# Mutating a nanobody against a Hymenobacter dodecin domain protein

The target is a dodecin domain-containing protein from Hymenobacter.

Target sequence: MSTIKKVIEVLASSDKSFEDALQRALTEASTTVQGIKSIYIKDQSCRVRDNKIVEYRITAKISFEVMHRWEPTHAVSPAAAEAPHPSGSATSPENGGGYSG

Starting nanobody, numbered sequentially along the chain: QVQLQESGGGLVQAGGSLRLSCAASGTTSRIIIMGWYRQAPGKEREFVATILRSGSAKYADSVKGRFTISRDNAKNTVYLQMNSLKPEDTAVYYCAVIGRGKNIEMYWGQGTQVTVSS

Co-folded model of the target and the binder:
């Protein structure tokens, strides 16, 4: 079954480590959006001052699942389920897809 | 590929305690973050707690002071000690792991039911 996911991009930083920055990014995303499914690190970098690392930076893409029926028709045909029918309206029957994760 | 196995859920009266465990196996070359999320009936999955290898933990406001997360790095196992349980804590609790294989990936367990009766 396929689902729709949204992705947010989060910039996070830490004066301690990349791991702490990642934990902070995840925590913020988790309290801001629900349905978190995955996280991907897009970029990692450091800010340096006086020959010392003063900031660990990450850019993370965090996906979450949208509450979405795979079959989207709703304001439309109540029961066009069997033989193909003229679908002249702007709505379409629901169809399934794949989702893994 | 990481497989996660939760245990320790069950039925408990309000005010009681439970301890959840989650062991990670498979391709666990670098587990960075372990944690717990929960999903109550009719709601989306929500954050409960996470912990780094260093032991640094973060908690949702709703569980602070009542829940304690810990981990055993040698066993790749995370624990959630849940005290002073409330009916609002009733949910399926999911173990979550962020690990490094080729990429940073997030893995989920199948969940364990926690039911808190009044």
């Amino acid at each position: 079954m396929s689902t729709i996911k949204k992705v947010i991009e989060v910039l996070a930083s830490s004066d301690k480590s990349f791991e702490d920055a990642l934990q902070r990014a995840l925590t913020e995303a988790s309290t801001t959006v629900q349905g978190i499914k995955s996280i991907y690190i897009k970029d990692q970098s450091c800010r340096v001052r006086d020959n010392k690392i003063v900031e660990y930076r990450i850019t993370a893409k965090i996906s979450f699942e949208v509450m979405h029926r795979w079959e989207p028709t709703h304001a439309v045909s109540p029961a066009a389920a069997e033989a193909p029918h003229p679908s002249g309206s702007a709505t379409s029957p629901e169809n399934g897809g794949g989702y893994s994760g | 590929q990481v497989q996660l196995q939760e245990s320790g859920g069950g039925l408990v009266q309000a005010g009681g305690s439970l301890r959840l465990s989650c062991a990670a196996s498979g391709t666990t070359s670098r587990i960075i973050i372990m944690g717990w999320y929960r999903q109550a009936p009719g709601k989306e999955r929500e954050f409960v707690a996470t912990i780094l290898r260093s032991g640094s933990a973060k908690y949702a406001d709703s569980v602070k002071g009542r829940f304690t997360i810990s981990r055993d790095n040698a066993k790749n196992t995370v624990y959630l000690q849940m005290n002073s349980l409330k009916p609002e804590d009733t949910a399926v609790y999911y173990c979550a792991v962020i690990g490094r294989g080729k990429n940073i990936e997030m893995y989920w367990g199948q969940g364990t039911q926690v039911t808190v009766s009044s």

All structures and binding outcomes here are computed predictions, with no measurements behind them.

1. Would you expect Thr50Ser, Ile104Leu and Glu105Trp together to destabilise the complex? The binder's Thr50, in CDR2, hydrogen-bonds to target Gln23, while in CDR3 its Ile104 rests against target Ile41 and its Glu105 grazes target Ile39. Yes, the complex is predicted to be much less stable. No reliable binding pose emerges, so the three mutations cannot be judged separately. The starting design remains the baseline, the best so far.

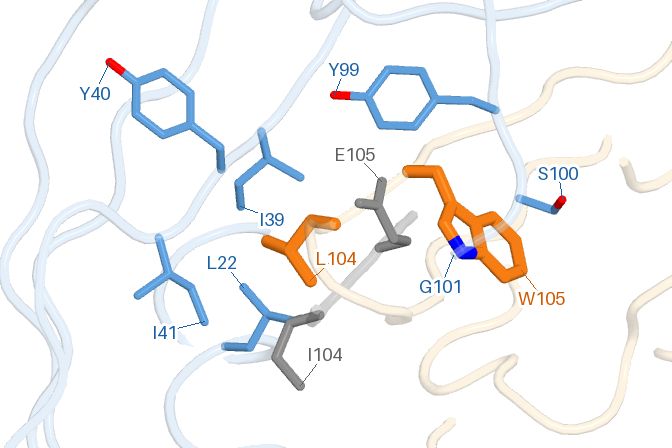
Ile104Leu and Glu105Trp near target Ile39, Tyr40 and Ile41, with old side chains gray, new ones orange and target residues blue. In every panel, a dashed line is a polar contact in that particular model; the description keeps to bonds found in a majority of the models.

2. Can you order Ile32Arg, Ala57Ile and Arg100Ser without worrying about losing binding? The binder's Ile32, in CDR1, touches target Glu19, its Ala57 brushes target Gln23, and its Arg100 has no lasting contact. No, predicted binding drops, and the baseline stays. The new Arg32 forms a salt bridge with target Glu19 and reaches target Leu22, while the other two positions contribute as little as before. The pose shifts and adds polar bonds elsewhere, so the contacts do not explain the loss.

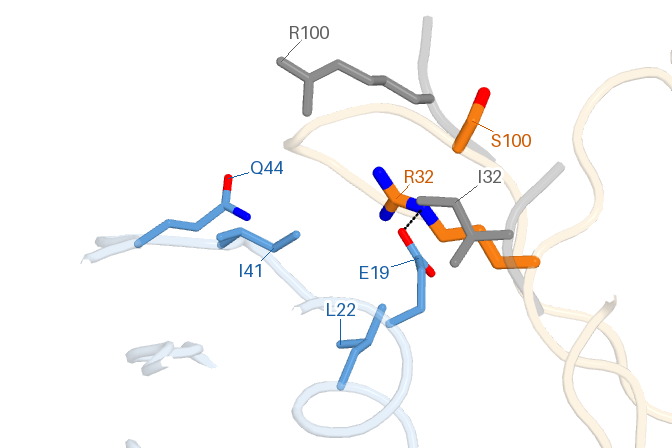
Ile32Arg and Arg100Ser with target Glu19, Leu22, Ile41 and Gln44.

3. Does Ile98Leu improve, impair or maintain binding? The binder's Ile98, in CDR3, lies against Leu26 on the target's helix and Ile39 on its strand. It improves predicted binding, and Leu98 enters the baseline. The leucine touches target Leu22 and Ile39, and the pose shifts so that binder Ile104 and Met106 make backbone-to-backbone hydrogen bonds with target Ile39 and Lys37. Moving the branch one carbon outward keeps the side chain hydrophobic and probably lets CDR3 settle along the strand.

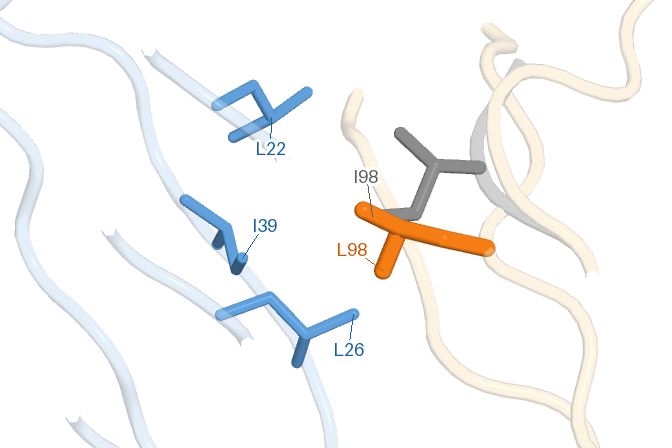
Ile98Leu with target Leu22, Leu26 and Ile39.

4. Judge the variant with Ala57Thr and Leu98Trp: does binding drop? The binder's Ala57 only skims target Gln23, whereas its Leu98 spans target Leu22 and Ile39. Yes, it is predicted to drop, so neither mutation is kept. Thr57 remains marginal, and Trp98 trades both of leucine's partners for target Leu26. The pose moves, and binder Met106 loses its own contact with that leucine. The indole may be too bulky for this spot, though it is not tested alone.

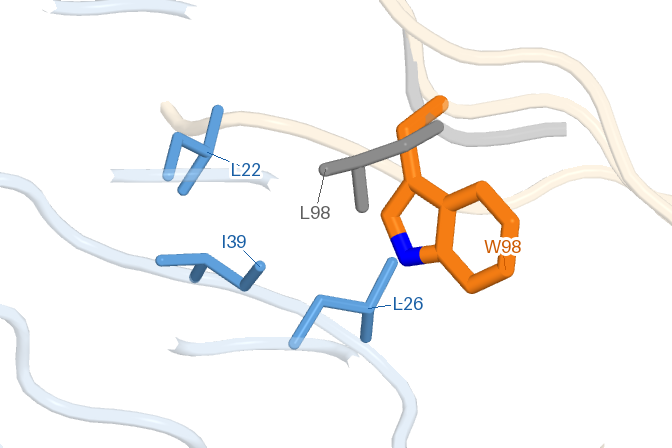
Leu98Trp with target Leu22, Leu26 and Ile39.

5. Consider Lys58Tyr with Leu98Ile: does the pair raise, lower or preserve binding? The binder's Lys58, in CDR2, lies along target Gln23 and Arg24, and its Leu98 touches target Leu22 and Ile39. The pair sharply lowers predicted binding, leaving no dependable pose, and is dropped. Restoring isoleucine undoes step 3, but the starting design had a pose with that residue, so the tyrosine probably adds harm of its own.

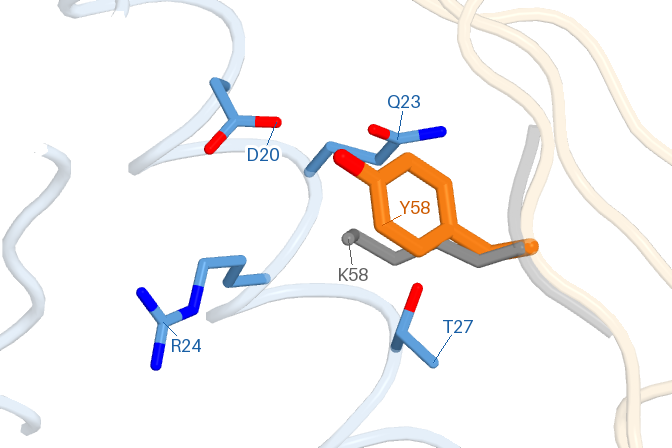
Lys58Tyr, overlaid on the earlier pose, with target Asp20, Gln23, Arg24 and Thr27.

6. With Met106Ser, does the binder become less sticky? Its Met106, in CDR3, touches target Leu26 and Lys37 and shares a backbone hydrogen bond with the latter. Yes, it is predicted to be far less sticky, and methionine stays. In a shifted pose, Ser106 keeps the backbone bond and adds hydrogen bonds to the backbone of target Ile36 and Lys37, but it cannot reach target Leu26. Extra polar bonds seem a poor substitute for methionine's long, flexible, hydrophobic side chain.

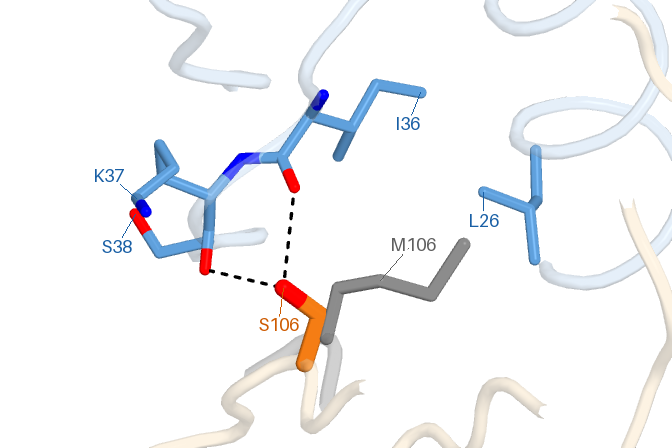
Met106Ser with target Leu26, Ile36, Lys37 and Ser38.

7. Would you expect Ser56Arg with Ile104Tyr to destabilise the complex? The backbone of binder Ser56, in CDR2, hydrogen-bonds to target Gln23. Binder Ile104 touches target Ile39 and Ile41 and pairs with the Ile39 backbone. No, the complex is predicted to be more stable, and both mutations join the baseline. Arg56 keeps its backbone bond and forms a salt bridge with target Asp20, although it lies against the like-charged target Lys16. Tyr104 keeps isoleucine's contacts and extends to target Leu22, plausibly covering more hydrophobic surface. Either mutation could account for the gain.

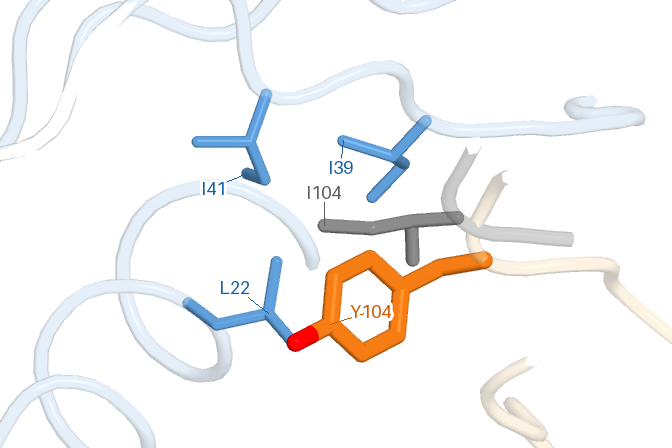
Ile104Tyr with target Leu22, Ile39 and Ile41.

8. Can you order Ile33Tyr, Ala57Leu and Met106Tyr without risking binding? The binder's Ile33, in CDR1, sits against target Leu22, Gln23 and Leu26. Its Ala57 grazes target Gln23, and its Met106 meets target Leu26, Ile36 and Lys37. No, predicted binding falls steeply, and the baseline stands. The variant has no trustworthy pose. Two new rings beside target Leu26 may overcrowd the interface, but no single mutation can be blamed.

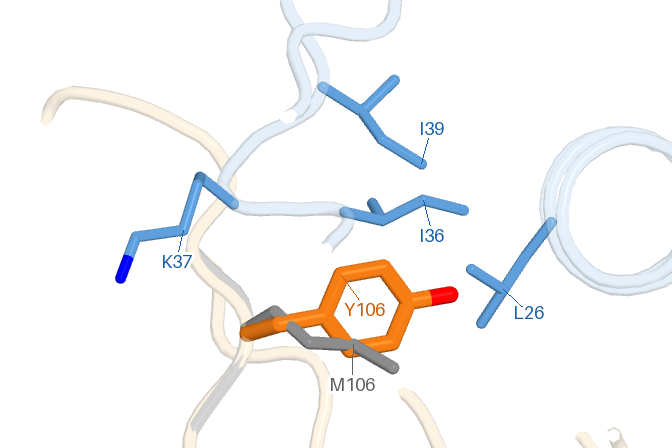
Met106Tyr, overlaid on the earlier pose, with target Leu26, Ile36, Lys37 and Ile39.

9. Do Ile32Trp, Ile33Val and Lys58Tyr improve, impair or maintain binding? All three binder positions face the target's helix: Ile32 at Glu19, Ile33 at Leu22, Gln23 and Leu26, and Lys58 at Gln23, Arg24 and Thr27. They badly impair predicted binding and are discarded. As in step 5, a variant carrying Tyr58 finds no convincing pose, although enlarging binder residue 32 or trimming residue 33 could also be responsible.

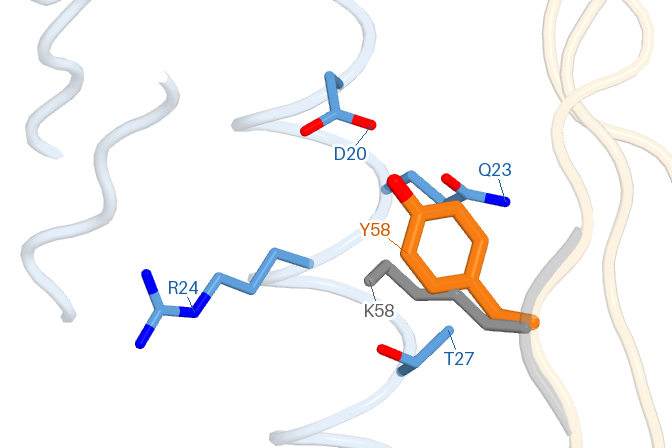
Lys58Tyr, overlaid on the earlier pose, with target Asp20, Gln23, Arg24 and Thr27.

10. Judge the Glu105Tyr variant: does binding drop? The binder's Glu105 makes only glancing contact with target Lys37 and Ser38. Yes, predicted binding drops, so glutamate stays. The tyrosine leans on target Ser38 and the pose shifts. Losing a negative charge near the target's lysine may matter, or the ring may disturb how CDR3 lies along the strand.

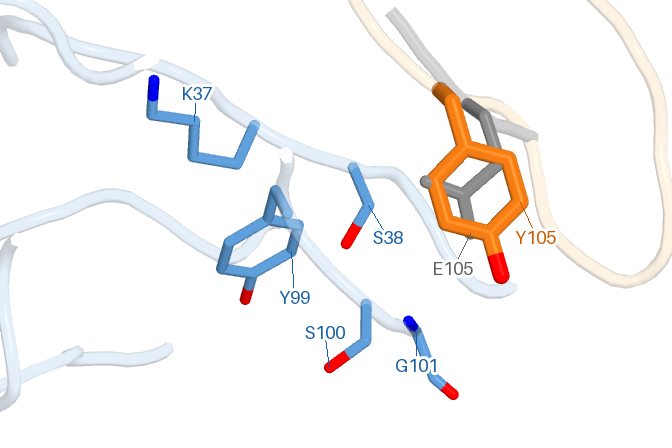
Glu105Tyr with target Lys37 and Ser38.

11. Consider Ile32Met, Asn103Lys and Tyr104Arg: do they raise, lower or preserve binding? The binder's Ile32 touches target Glu19, its Asn103 rests on target Tyr40, and its Tyr104 covers target Leu22, Ile39 and Ile41. They lower predicted binding greatly, with no credible pose, and none is kept. Putting a charged arginine on that hydrophobic patch is a plausible cause, though the other mutations may contribute.

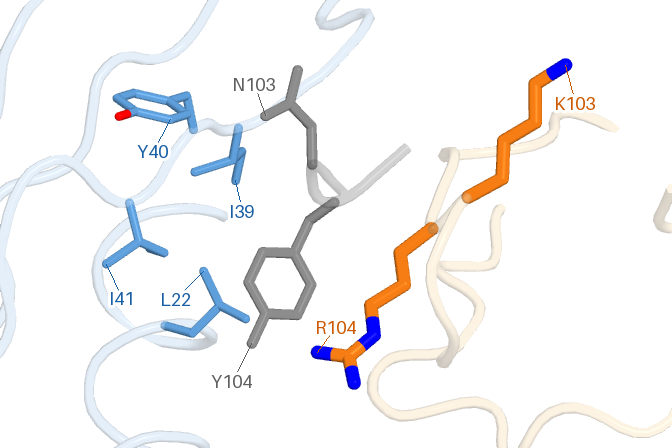
Tyr104Arg and Asn103Lys, overlaid on the earlier pose, with target Leu22, Ile39, Tyr40 and Ile41.

12. With Ile32Ala and Ala57Thr, does the binder become less sticky? Its Ile32 contacts target Glu19, and its Ala57 just brushes target Gln23. No, it is predicted to be about equally sticky, and the baseline is unchanged. Ala32 loses hold of the target and Thr57 stays peripheral, suggesting that neither side chain carries much of the interface. This also points to the tryptophan as the likelier problem in step 4.

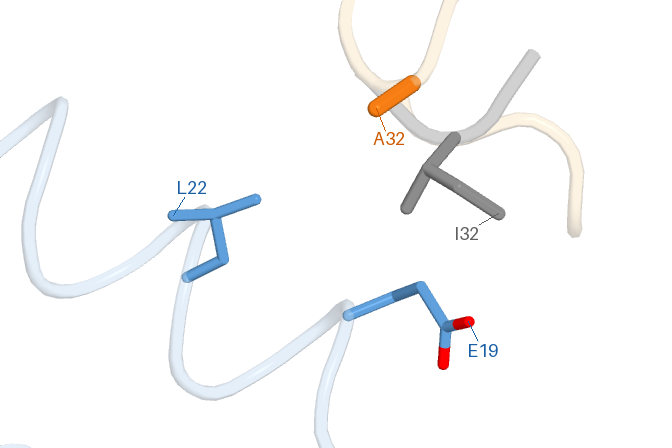
Ile32Ala with target Glu19 and Leu22.

13. Would you expect Arg56Ser with Lys58Asn to destabilise the complex? The binder's Arg56 forms a salt bridge with target Asp20, lies against target Lys16 and bonds to target Gln23 through its backbone. Its Lys58 runs along target Gln23, Arg24 and Thr27. No, predicted stability stays about the same, and the baseline is retained. Ser56 keeps only the backbone bond, and Asn58 still touches target Gln23 and Thr27. The salt bridge looks dispensable, perhaps because nearby positive charges on the target offset its benefit. That hints that Tyr104 mattered more in step 7.

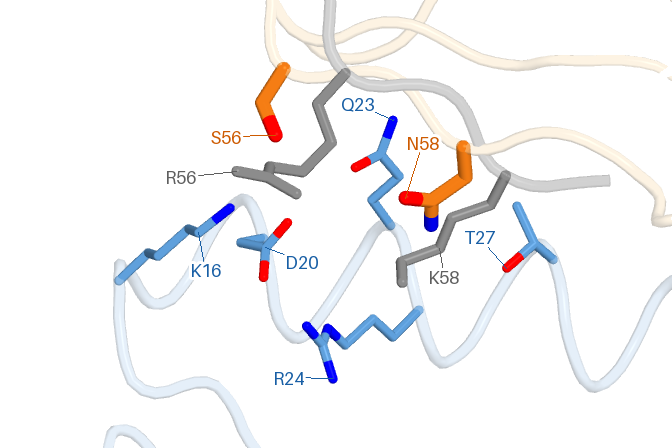
Lys58Asn and Arg56Ser with target Lys16, Asp20, Gln23, Arg24 and Thr27.

14. Can you order Ile32Phe with Thr50Ser and count on keeping binding? The binder's Ile32 touches target Glu19, while its Thr50 hydrogen-bonds to target Gln23 and contacts target Thr27. No, binding is expected to drop, and both mutations are set aside. Phe32 hardly reaches the glutamate. Ser50 keeps the hydrogen bond but loses target Thr27, and binder Glu44 loses a hydrogen bond to target Gln34. Threonine's methyl group may be useful here, though the phenylalanine could share the blame.

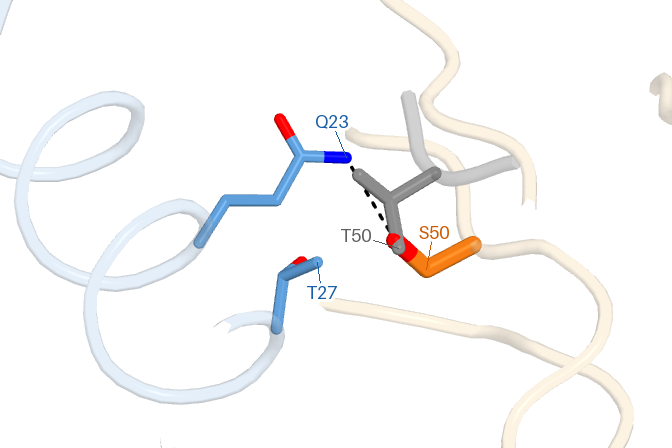
Thr50Ser with target Gln23 and Thr27.

15. Does Leu52Tyr with Glu105Leu improve, impair or maintain binding? The binder's Leu52, in CDR2, nestles against target Glu19, Asp20 and Gln23, and its Glu105 skims target Lys37 and Ser38. The pair severely impairs predicted binding, giving no reliable pose, so the baseline holds. The ring may not fit against the helix, and removing the glutamate may hurt too, as step 10 suggests.

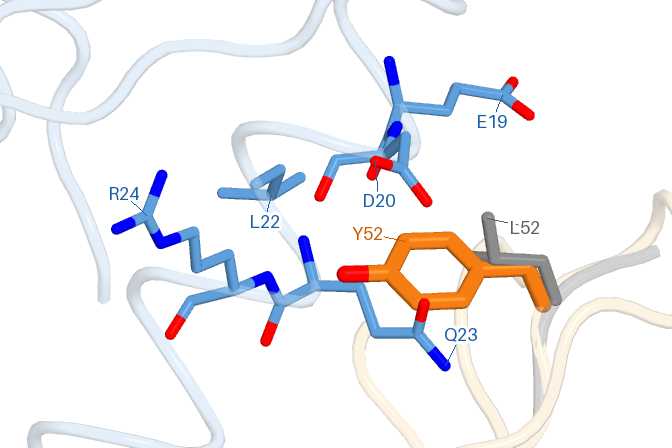
Leu52Tyr, overlaid on the earlier pose, with target Glu19, Asp20 and Gln23.

16. Judge the variant with Arg56Leu, Leu98Tyr and Met106Phe: does binding drop? The binder's Arg56 meets target Lys16, Asp20 and Gln23. Its Leu98 and Met106 bridge helix and strand, the first at target Leu22 and Ile39, the second at target Leu26, Ile36 and Lys37. Yes, predicted binding drops heavily, and the variant is discarded. There is no dependable pose to inspect, but steps 4 and 8 also fit the idea that rings at binder positions 98 and 106 crowd this space.

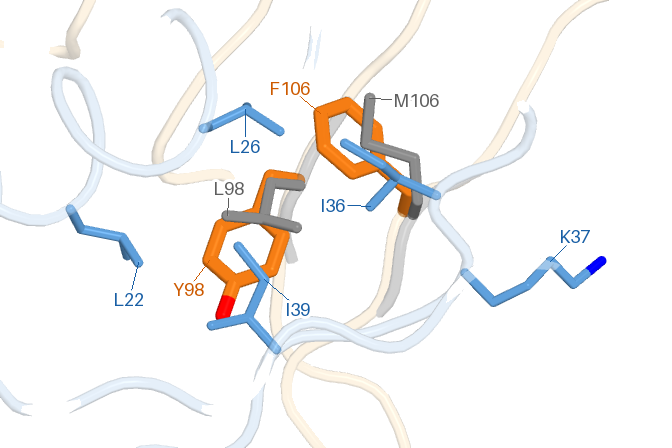
Met106Phe and Leu98Tyr, overlaid on the earlier pose, with target Leu22, Leu26, Ile36, Lys37 and Ile39.

17. Consider Arg56Ile, Gly99Lys and Asn103Val: do they raise, lower or preserve binding? The binder's Arg56 touches target Lys16, forms a salt bridge with target Asp20 and bonds to target Gln23. Its Gly99 has no steady partner, and its Asn103 rests on target Tyr40. They raise predicted binding, and all three enter the baseline. Ile56 gives up the salt bridge but keeps the backbone bond and the contact with target Lys16, now without repulsion. Val103 offers target Tyr40 a more hydrophobic surface, and Lys99 makes no lasting contact. The gain cannot be assigned to any one of them.

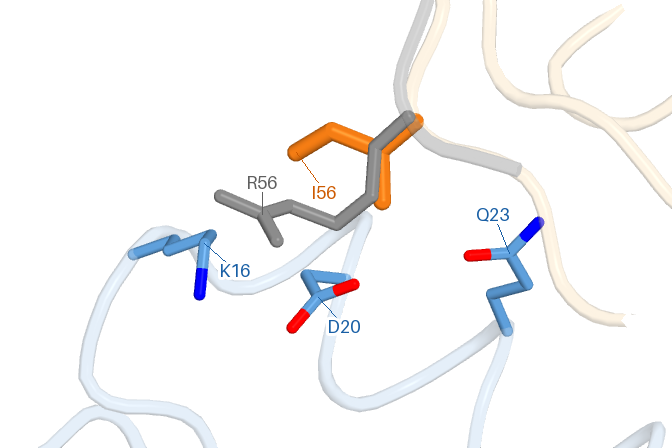
Arg56Ile with target Lys16, Asp20 and Gln23.

The best design is the one from step 17, predicted to bind far better than the start and with a confidently modelled interface. It carries Ser56Ile, Ile98Leu, Gly99Lys, Asn103Val and Ile104Tyr.

Final sequence: QVQLQESGGGLVQAGGSLRLSCAASGTTSRIIIMGWYRQAPGKEREFVATILRSGIAKYADSVKGRFTISRDNAKNTVYLQMNSLKPEDTAVYYCAVLKRGKVYEMYWGQGTQVTVSS

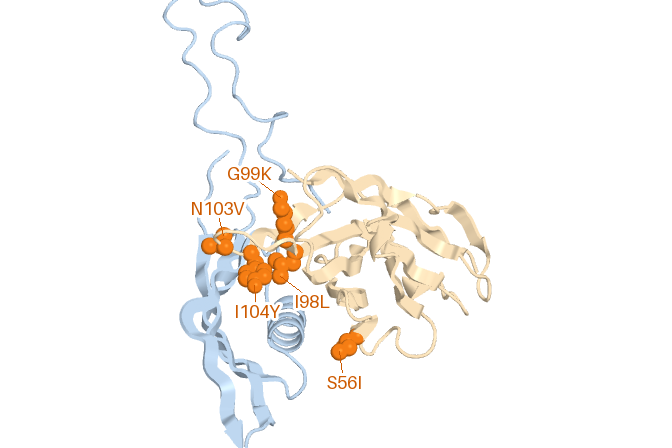
The whole final complex, with the target pale blue, the binder pale orange and side chains that differ from the start as orange spheres.

The predictions favor a binder that covers the target's hydrophobic patch of Leu22, Leu26, Ile36, Ile39 and Ile41 while pairing with the backbone of its strand at Lys37 and Ile39. In the binder, that means leucine at 98 and a long hydrophobic methionine at 106, both supported by single mutations, with tyrosine at 104 and glutamate kept at 105.

Along the target's helix, the favored binder keeps aliphatic Ile33 and Leu52, and Thr50 to hydrogen-bond with target Gln23. Position 56 bonds to that glutamine through its backbone and needs no charge. The binder's framework residues Tyr37 and Phe47 hold the helix near target Ser30, but are never varied.

The predictions argue against serine at binder position 106 and tyrosine at 105. Aromatic rings at 33, 52, 58, 98 and 106, larger residues at 32 and arginine at 104 also look risky, although they appear only alongside other mutations. On this target, a close hydrophobic fit seems to count for more than an added salt bridge.